Shaping a minibinder for the GTPase Era

How does a small helical protein hold on to a surface where greasy and polar groups lie side by side? Covering hydrocarbon is usually rewarding, but covering an amide or a charge strips away water that something must replace. That is the problem posed by our site on the GTP-binding protein Era from Salipiger, where helices, strands and loops all contribute to the surface.

Here is the target sequence, which may be a single domain of the protein: MTMALATMAGAETLYVPTIHALQGDGSYRDSPLKGSEQGVSLGECQSQAKRWKAKNAQAIALAQESLGGARRDAAIEVSCEKL

And here is the starting minibinder, 79 residues long: SESEADRADREADEAQERRDALAGDPYIARVRRSIRRKRREFRRALRRAEASGASEERIEALEDAVESHQNFLDKFRPQ

This is the structural model for those sequences.
Amino acid sequence: MTMALATMAGAETLYVPTIHALQGDGSYRDSPLKGSEQGVSLGECQSQAKRWKAKNAQAIALAQESLGGARRDAAIEVSCEKL
Amino acid sequence: SESEADRADREADEAQERRDALAGDPYIARVRRSIRRKRREFRRALRRAEASGASEERIEALEDAVESHQNFLDKFRPQ
């Protein structure tokens, strides 16, 4: 009757932290964060994304500056992509 | 003045810039040039910190900055 909640908990949705780099044609190139390609929990994914953005904040800012002041597109985005 | 190591770094970066130009994506090439320039600044600062006997903490921070910019270059590539 009480089929284990642990059984249902074992079907947790997994996410891949993914870097999106704007290209010259306006499309994004997607690159999974190395080491997490197999998927992690949403909370871990968000934590990894946050750490990556903080570690690379200067490089991200330089990329954004290189787009020119009129462009509102983000040069770099990081998302958690459902596996 | 520019040291021999600094000149070697600049020349290597200029060579890579020529390769990026051949890929035909001027936005990516511009971003990568900016990132290489910053990486070169951190490498120069790292060499000075090492020569002056700076703290382990400062040296590690500079090493991390160099690595971060290199890792960014590896991910932010022409198609």
């Amino acid at each position: 009757m009480t089929m284990a909640l642990a059984t249902m908990a074992g079907a947790e949705t997994l996410y891949v932290p993914t870097i999106h780099a704007l290209q010259g044609d306006g499309s994004y190139r997607d690159s999974p964060l190395k080491g997490s390609e197999q998927g992690v929990s949403l909370g871990e994914c968000q934590s990894q994304a946050k750490r990556w953005k903080a570690k690379n904040a200067q490089a991200i800012a330089l990329a954004q500056e290189s787009l020119g002041g009129a462009r509102r597109d983000a040069a770099i985005e990081v998302s958690c992509e459902k596996l | 003045s520019e040291s021999e190591a600094d000149r070697a770094d600049r020349e290597a970066d200029e060579a890579q810039e020529r390769r990026d130009a051949l890929a035909g994506d001027p936005y990516i090439a511009r971003v990568r040039r900016s990132i290489r320039r910053k990486r070169r600044e951190f490498r120069r600062a790292l060499r000075r910190a090492e020569a002056s006997g700076a703290s382990e903490e400062r040296i590690e921070a500079l090493e991390d900055a160099v690595e971060s910019h290199q890792n960014f270059l590896d991910k932010f590539r022409p198609q």

Each candidate makes one or two substitutions in the best design so far, the incumbent, and is compared with it. All the structures and binding effects are computed estimates, and it would take experiments to confirm them. At the outset, the calculation cannot place the binder on the target with confidence.

We begin with S34L + K75I, and computed binding goes up sharply. A defined complex appears, with I75, in the binder's third helix, resting against target I19 and W52. L34, in the second helix, only grazes target L62, E65 and S66. Trading a charge for hydrocarbon beside that nonpolar pair is a plausible explanation, though we cannot divide the credit between the substitutions. Both are carried forward.

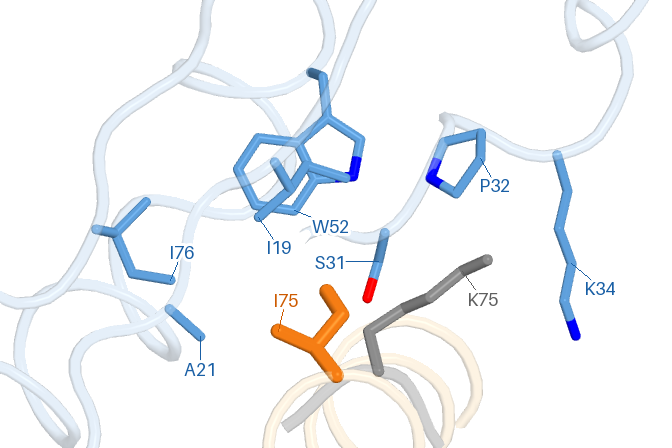
K75I near target I19 and W52, with the old side chain in gray, the new one in orange and target residues in blue. Throughout, dashed lines are the polar contacts of just the one model drawn; the text follows the consensus of the predictions, so the two can differ.

Next comes L34F + F72Y, which is strongly disfavored by the calculation. In the incumbent, binder F72 reaches from the third helix to target W52, N56, A59, I60 and I76. Now no reliable placement remains. A hydroxyl may be hard to accommodate in those largely nonpolar surroundings, but the bulkier ring at binder position 34 could also be responsible.

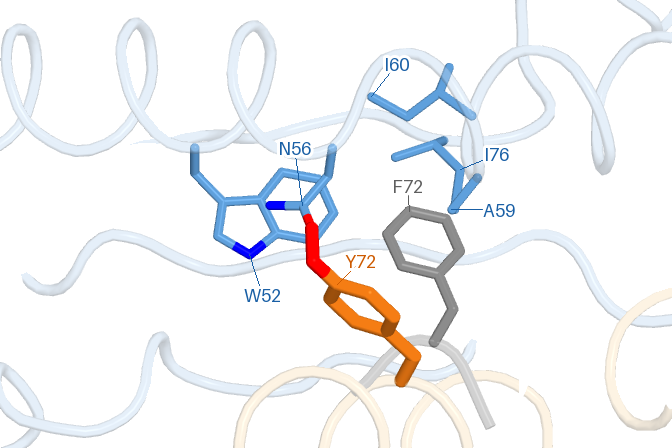
F72Y among target W52, N56, A59, I60 and I76.

With F42Y + F76H, predicted binding is weaker. Binder Y42, in the second helix, adds a hydrogen bond to target Q58. H76, in the loop after the third helix, bonds to the backbone of target L22 and still meets A21, but gives up phenylalanine's contacts with A63 and I76. The new polar interactions, including a salt bridge from binder E67 to target K55, apparently fail to repay the lost packing.

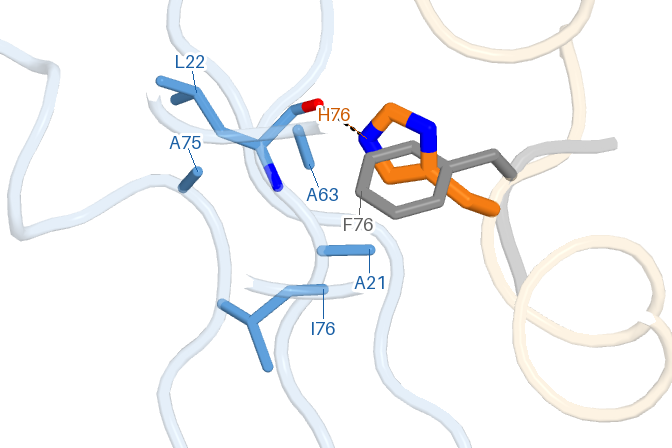
F76H beside target A21, L22, A63 and I76.

D64Q + F76W underperforms badly in silico. Binder D64 had lain against target K55, and binder F76 against target A21, A63 and I76, but the complex now becomes too uncertain to read. Tryptophan may be too large for the space, or removing an acid near a lysine may be costly.

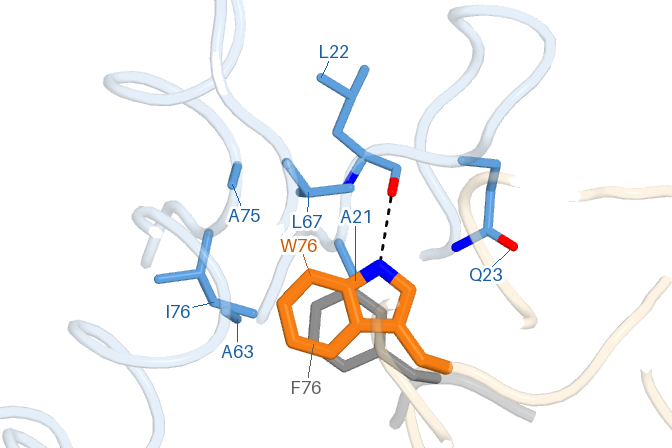
F76W with target A21, A63, L67 and I76.

For K38R + D74L, computed binding goes down. Arginine in the second helix keeps the lysine's contact with target L62 and exchanges packing against Q58 for a hydrogen bond. Binder D74 had only brushed target K34, and its replacement finds no steady partner. We may simply have exposed a greasy side chain to water, although either substitution could carry the cost.

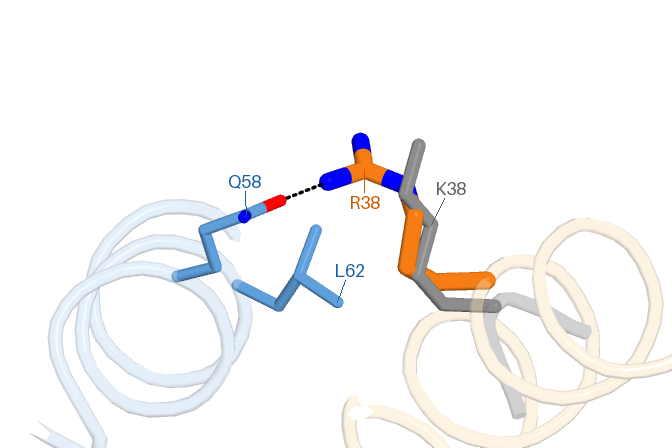
K38R next to target Q58 and L62.

Now take F72W + R77E, where predicted binding is far weaker. The incumbent's F72 nestles among target W52, I60 and their neighbors, while its loop residue R77 makes a backbone hydrogen bond to target R29. The candidate has no dependable bound arrangement. Both enlargements of position 72 have now accompanied this result, which suggests limited room, but neither was made alone.

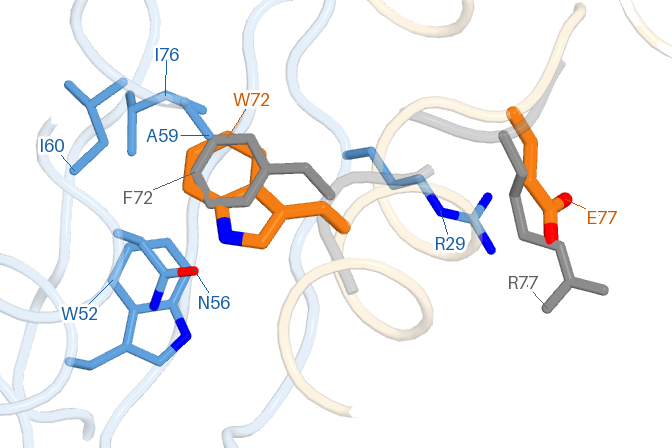
F72W and R77E with target R29, W52, N56 and I60.

The calculation heavily disfavors Y27L + R30K. Binder Y27, early in the second helix, spans target Q23, G24, S66 and L67, whereas leucine reaches only L67. Lysine fails to keep the hydrogen bond from binder R30 to the backbone of target S66, and binder D25 loses its bond to the backbone of target G24. This whole end of the interface seems to loosen.

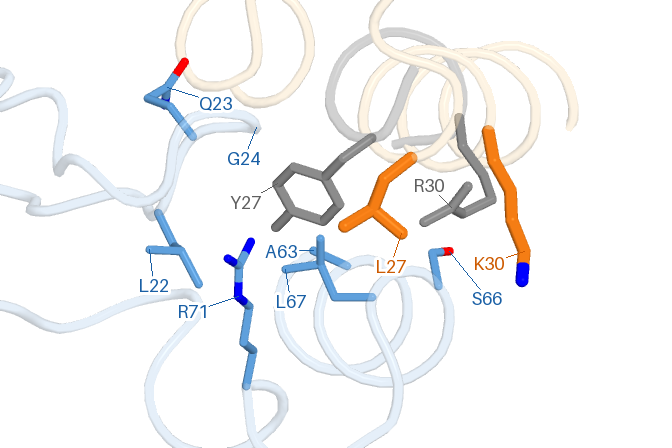
Y27L and R30K near target Q23, G24, S66 and L67.

Y27M, on its own, sends computed binding steeply down. Methionine still touches target Q23, G24 and L67, but misses S66, and the bond between binder D25 and target G24 disappears again. Here the loss belongs to one position. A broad, rigid ring probably braces the target's loop and helix in a way that a flexible chain alone cannot.

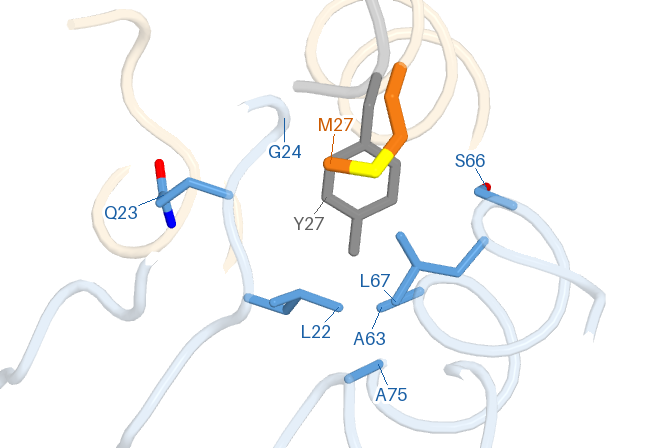
Y27M with target Q23, G24, S66 and L67.

Y27L + V31L leaves predicted binding about unchanged. Binder L27 holds only target G24 and L67, but a helical turn away, L31 extends valine's contacts with target A63 and S66 to include L62 and L67. That added packing may compensate for the missing ring and for the hydrogen bonds that binder D25 and R30 lose. With no clear gain, the incumbent stays.

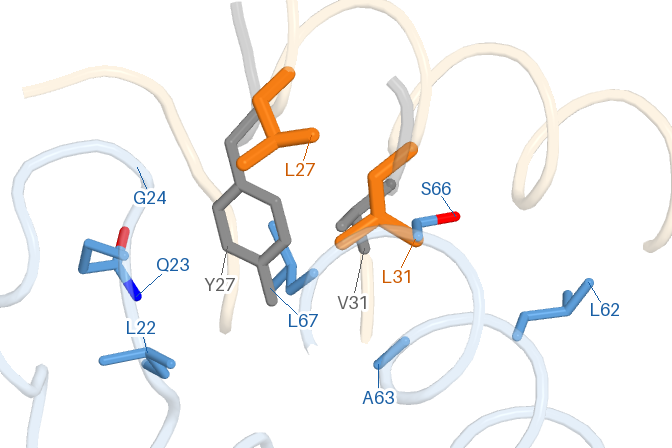
Y27L and V31L facing target G24, L62, A63, S66 and L67.

V31L + K38L underperforms by a wide margin in silico. Binder L31 again reaches target L62, though not L67, and L38 touches target Q58 and L62 just as lysine did. Elsewhere, binder D25 and R30 lose their hydrogen bonds, and binder H69 leaves target A59. The previous candidate lost those same bonds at no net cost, so suspicion falls on K38L, or on how L31 fits beside the retained tyrosine.

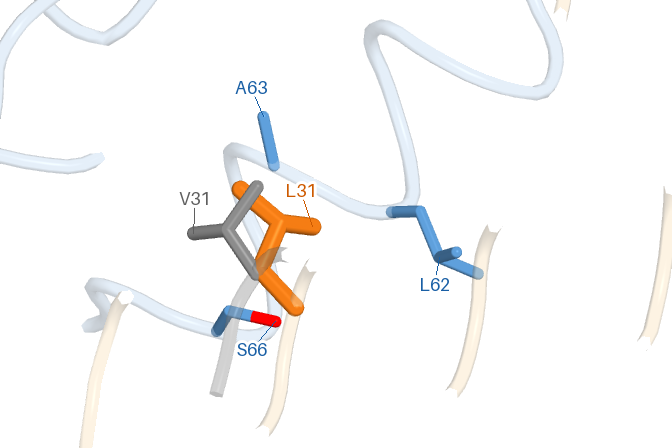
V31L alongside target L62, A63 and S66.

When we make Y27F + F42V, predicted binding weakens. Without its hydroxyl, the ring at binder position 27 keeps target Q23, G24 and L67 but loses S66, and binder D25 again lets go of the target backbone. Valine at 42 has no steady contact, where phenylalanine met target Q58. Either change could account for the decline.

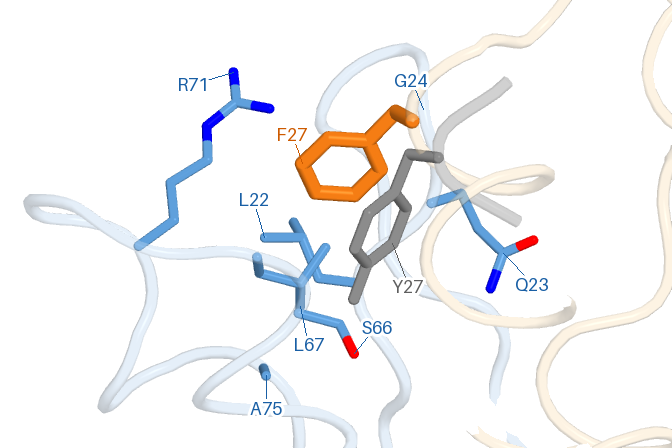
Y27F beside target Q23, G24, S66 and L67.

Y27L + F76N is strongly disfavored by the calculation. It removes two aromatic rings, one lying across target Q23, G24, S66 and L67 and the other against A21, A63 and I76, and the binder can no longer be placed with confidence. Presumably the smaller replacements leave too little packing to define a complex.

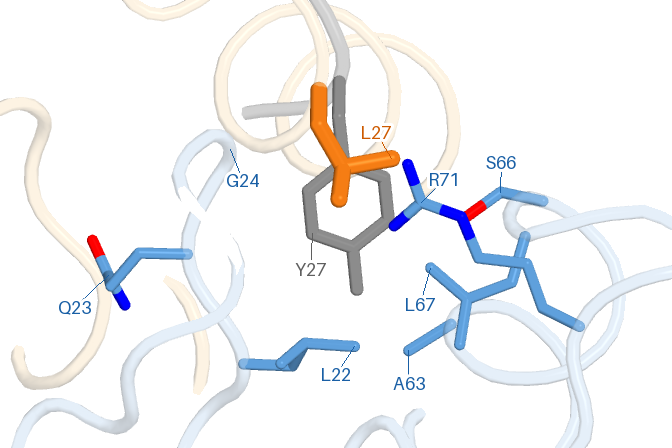
Y27L near target Q23, G24, S66 and L67.

With F76T alone, computed binding drops a long way. Threonine merely skims target A21, I76 and nearby residues, and no longer reaches A63. The effects spread, as binder Y27 loses target Q23 and S66, and binder S68 loses its hydrogen bond to target N56. We can infer that the phenyl ring both fills this patch and helps seat the rest of the binder.

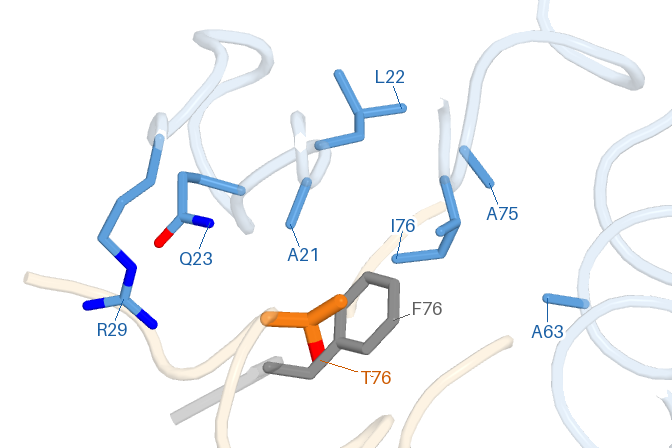
F76T among target A21, L22, A63 and I76.

Then we have F42L, and predicted binding is stronger. Phenylalanine had leaned on target Q58, while leucine makes only glancing contact with it, and binder R77 now settles against target R29. These contacts do not really explain the gain, although they suggest that a ring beside this polar glutamine is dispensable. L42 joins L34 and I75 in the new incumbent.

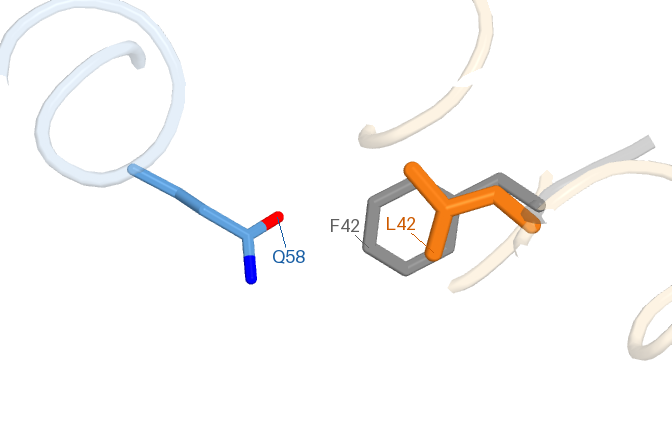
F42L next to target Q58.

S68E makes predicted binding much weaker. The small serine in the binder's third helix hydrogen-bonds to target N56, and with glutamate there is no trustworthy model of the complex. Although target K55 is nearby, a longer, charged side chain probably cannot fit this close approach while staying hydrated.

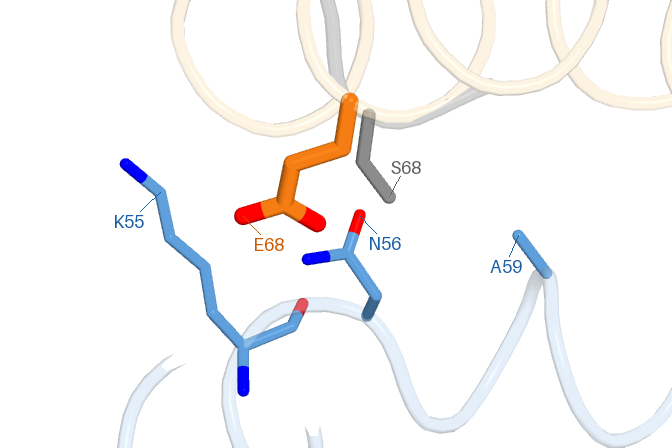
S68E with target K55, N56 and A59.

R77E, this time by itself, underperforms in silico. Binder R77 lies close to target R29, so charge alone would argue for glutamate. Yet glutamate forms no salt bridge, and it keeps the backbone hydrogen bond while losing arginine's packing against that residue. Binder D25 also parts from target G24, and binder I35 from target L62. Those losses may outweigh any relief from repulsion.

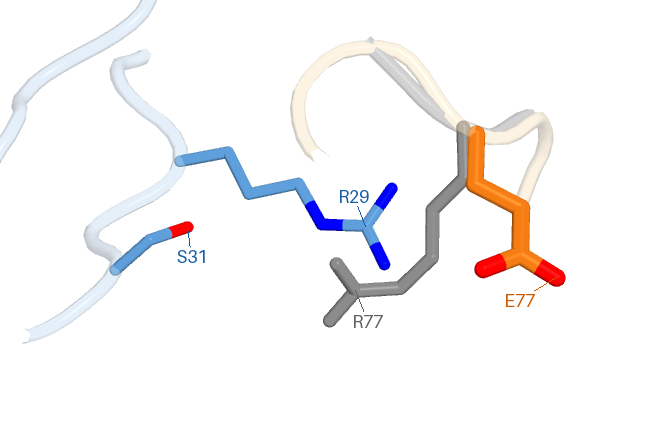
R77E beside target R29 and S31.

For D25Q + Y27L, computed binding goes far down. Glutamine, in the loop before the binder's second helix, does not reproduce aspartate's hydrogen bond to the backbone of target G24. Leucine keeps only G24 among the tyrosine's partners on the target. Binder I28 and V31 pick up contacts with target G24 and L67, respectively, but these appear to be poor compensation.

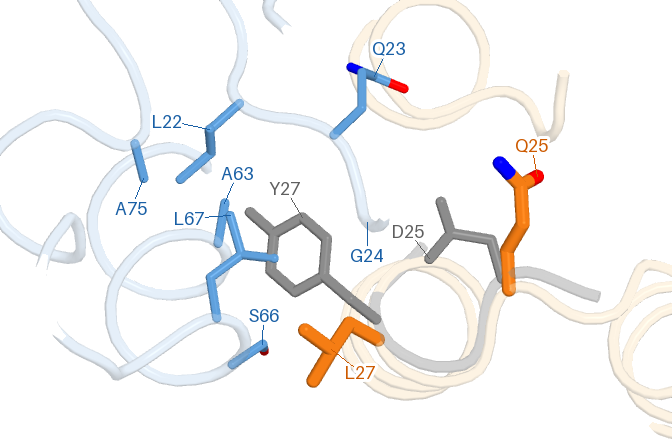
D25Q and Y27L near target Q23, G24, S66 and L67.

F72M + I75Y outperforms the incumbent in silico. Binder M72 retains target W52, N56, A59 and I76, giving up I60. Y75 keeps target I19 and W52 and adds S31, while binder F76 gains target A75. A flexible methionine may leave room for the larger ring a turn away, though their effects are not separated. Both are kept, even though binder I35 loses target L62 and binder K38 loses target Q58.

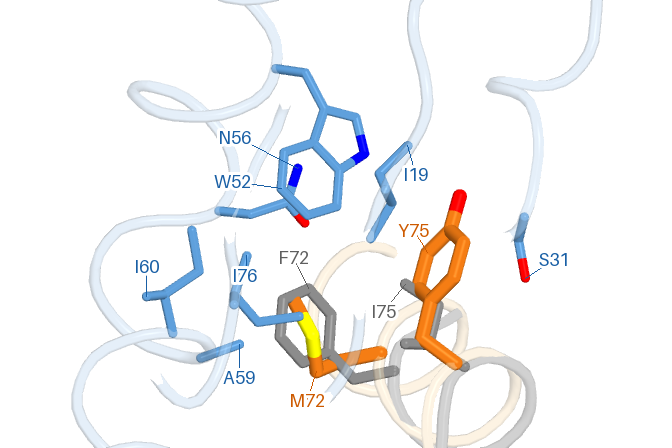
F72M and I75Y with target I19, S31, W52, N56 and I76.

M72A is disfavored by the calculation. Where methionine reached target W52, N56, A59 and I76, alanine offers only a light touch on A59. The likely cost is unfilled space against a mostly nonpolar surface, and methionine stays.

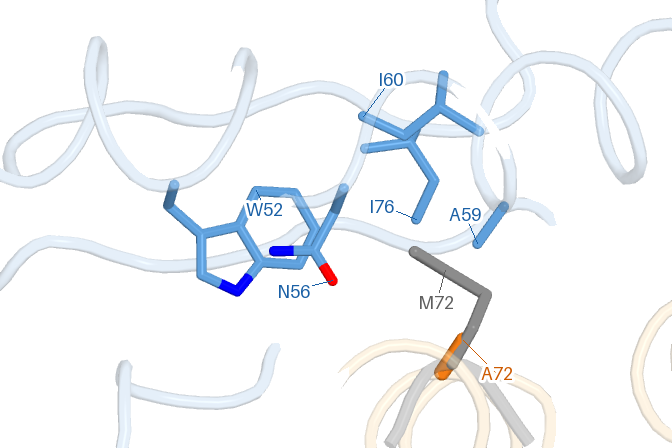
M72A among target W52, N56, A59 and I76.

The best design overall therefore carries S34L + F42L + F72M + K75Y relative to the start. Its predicted binding is far stronger, and its interface is modelled with confidence. Here is its sequence: SESEADRADREADEAQERRDALAGDPYIARVRRLIRRKRRELRRALRRAEASGASEERIEALEDAVESHQNMLDYFRPQ

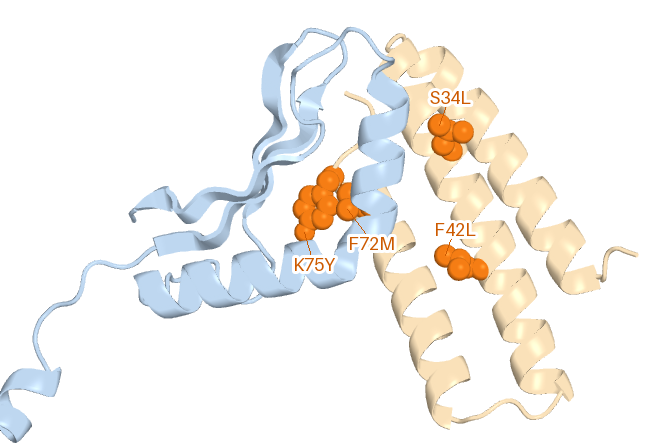
The whole final complex, with the target in pale blue, the binder in pale orange and the side chains that differ from the start as orange spheres.

So what does this target want from a binder? The predictions favor a cluster of substantial, mostly nonpolar side chains at the end of the third helix and just beyond. Binder positions 72 and 75 cover target W52 and its neighbors, with methionine and tyrosine the best pair tried. Position 76 favors phenylalanine against target A21, A63 and I76. Close by, position 68 does better with a small serine that can hydrogen-bond to target N56 than with glutamate.

Around the second helix, the predictions favor tyrosine at binder position 27, bridging target Q23 and G24 to S66 and L67, with binder D25 bonding to the target backbone. Leucine at 27 breaks even only when paired with leucine at 31. Otherwise, binder V31, L34 and K38 line the target helix from L62 to S66, and at the edge of the site, position 42 prefers leucine to phenylalanine.

The calculations argue against shrinking binder positions 72 or 76, replacing the ring at 27 without compensation, and putting glutamate at 68 or 77. Larger rings at 72 and 76 also look unpromising, though that evidence comes from paired substitutions. On this surface, an extra hydrogen bond or a seemingly complementary charge is not expected to help when it comes at the expense of well-fitted packing.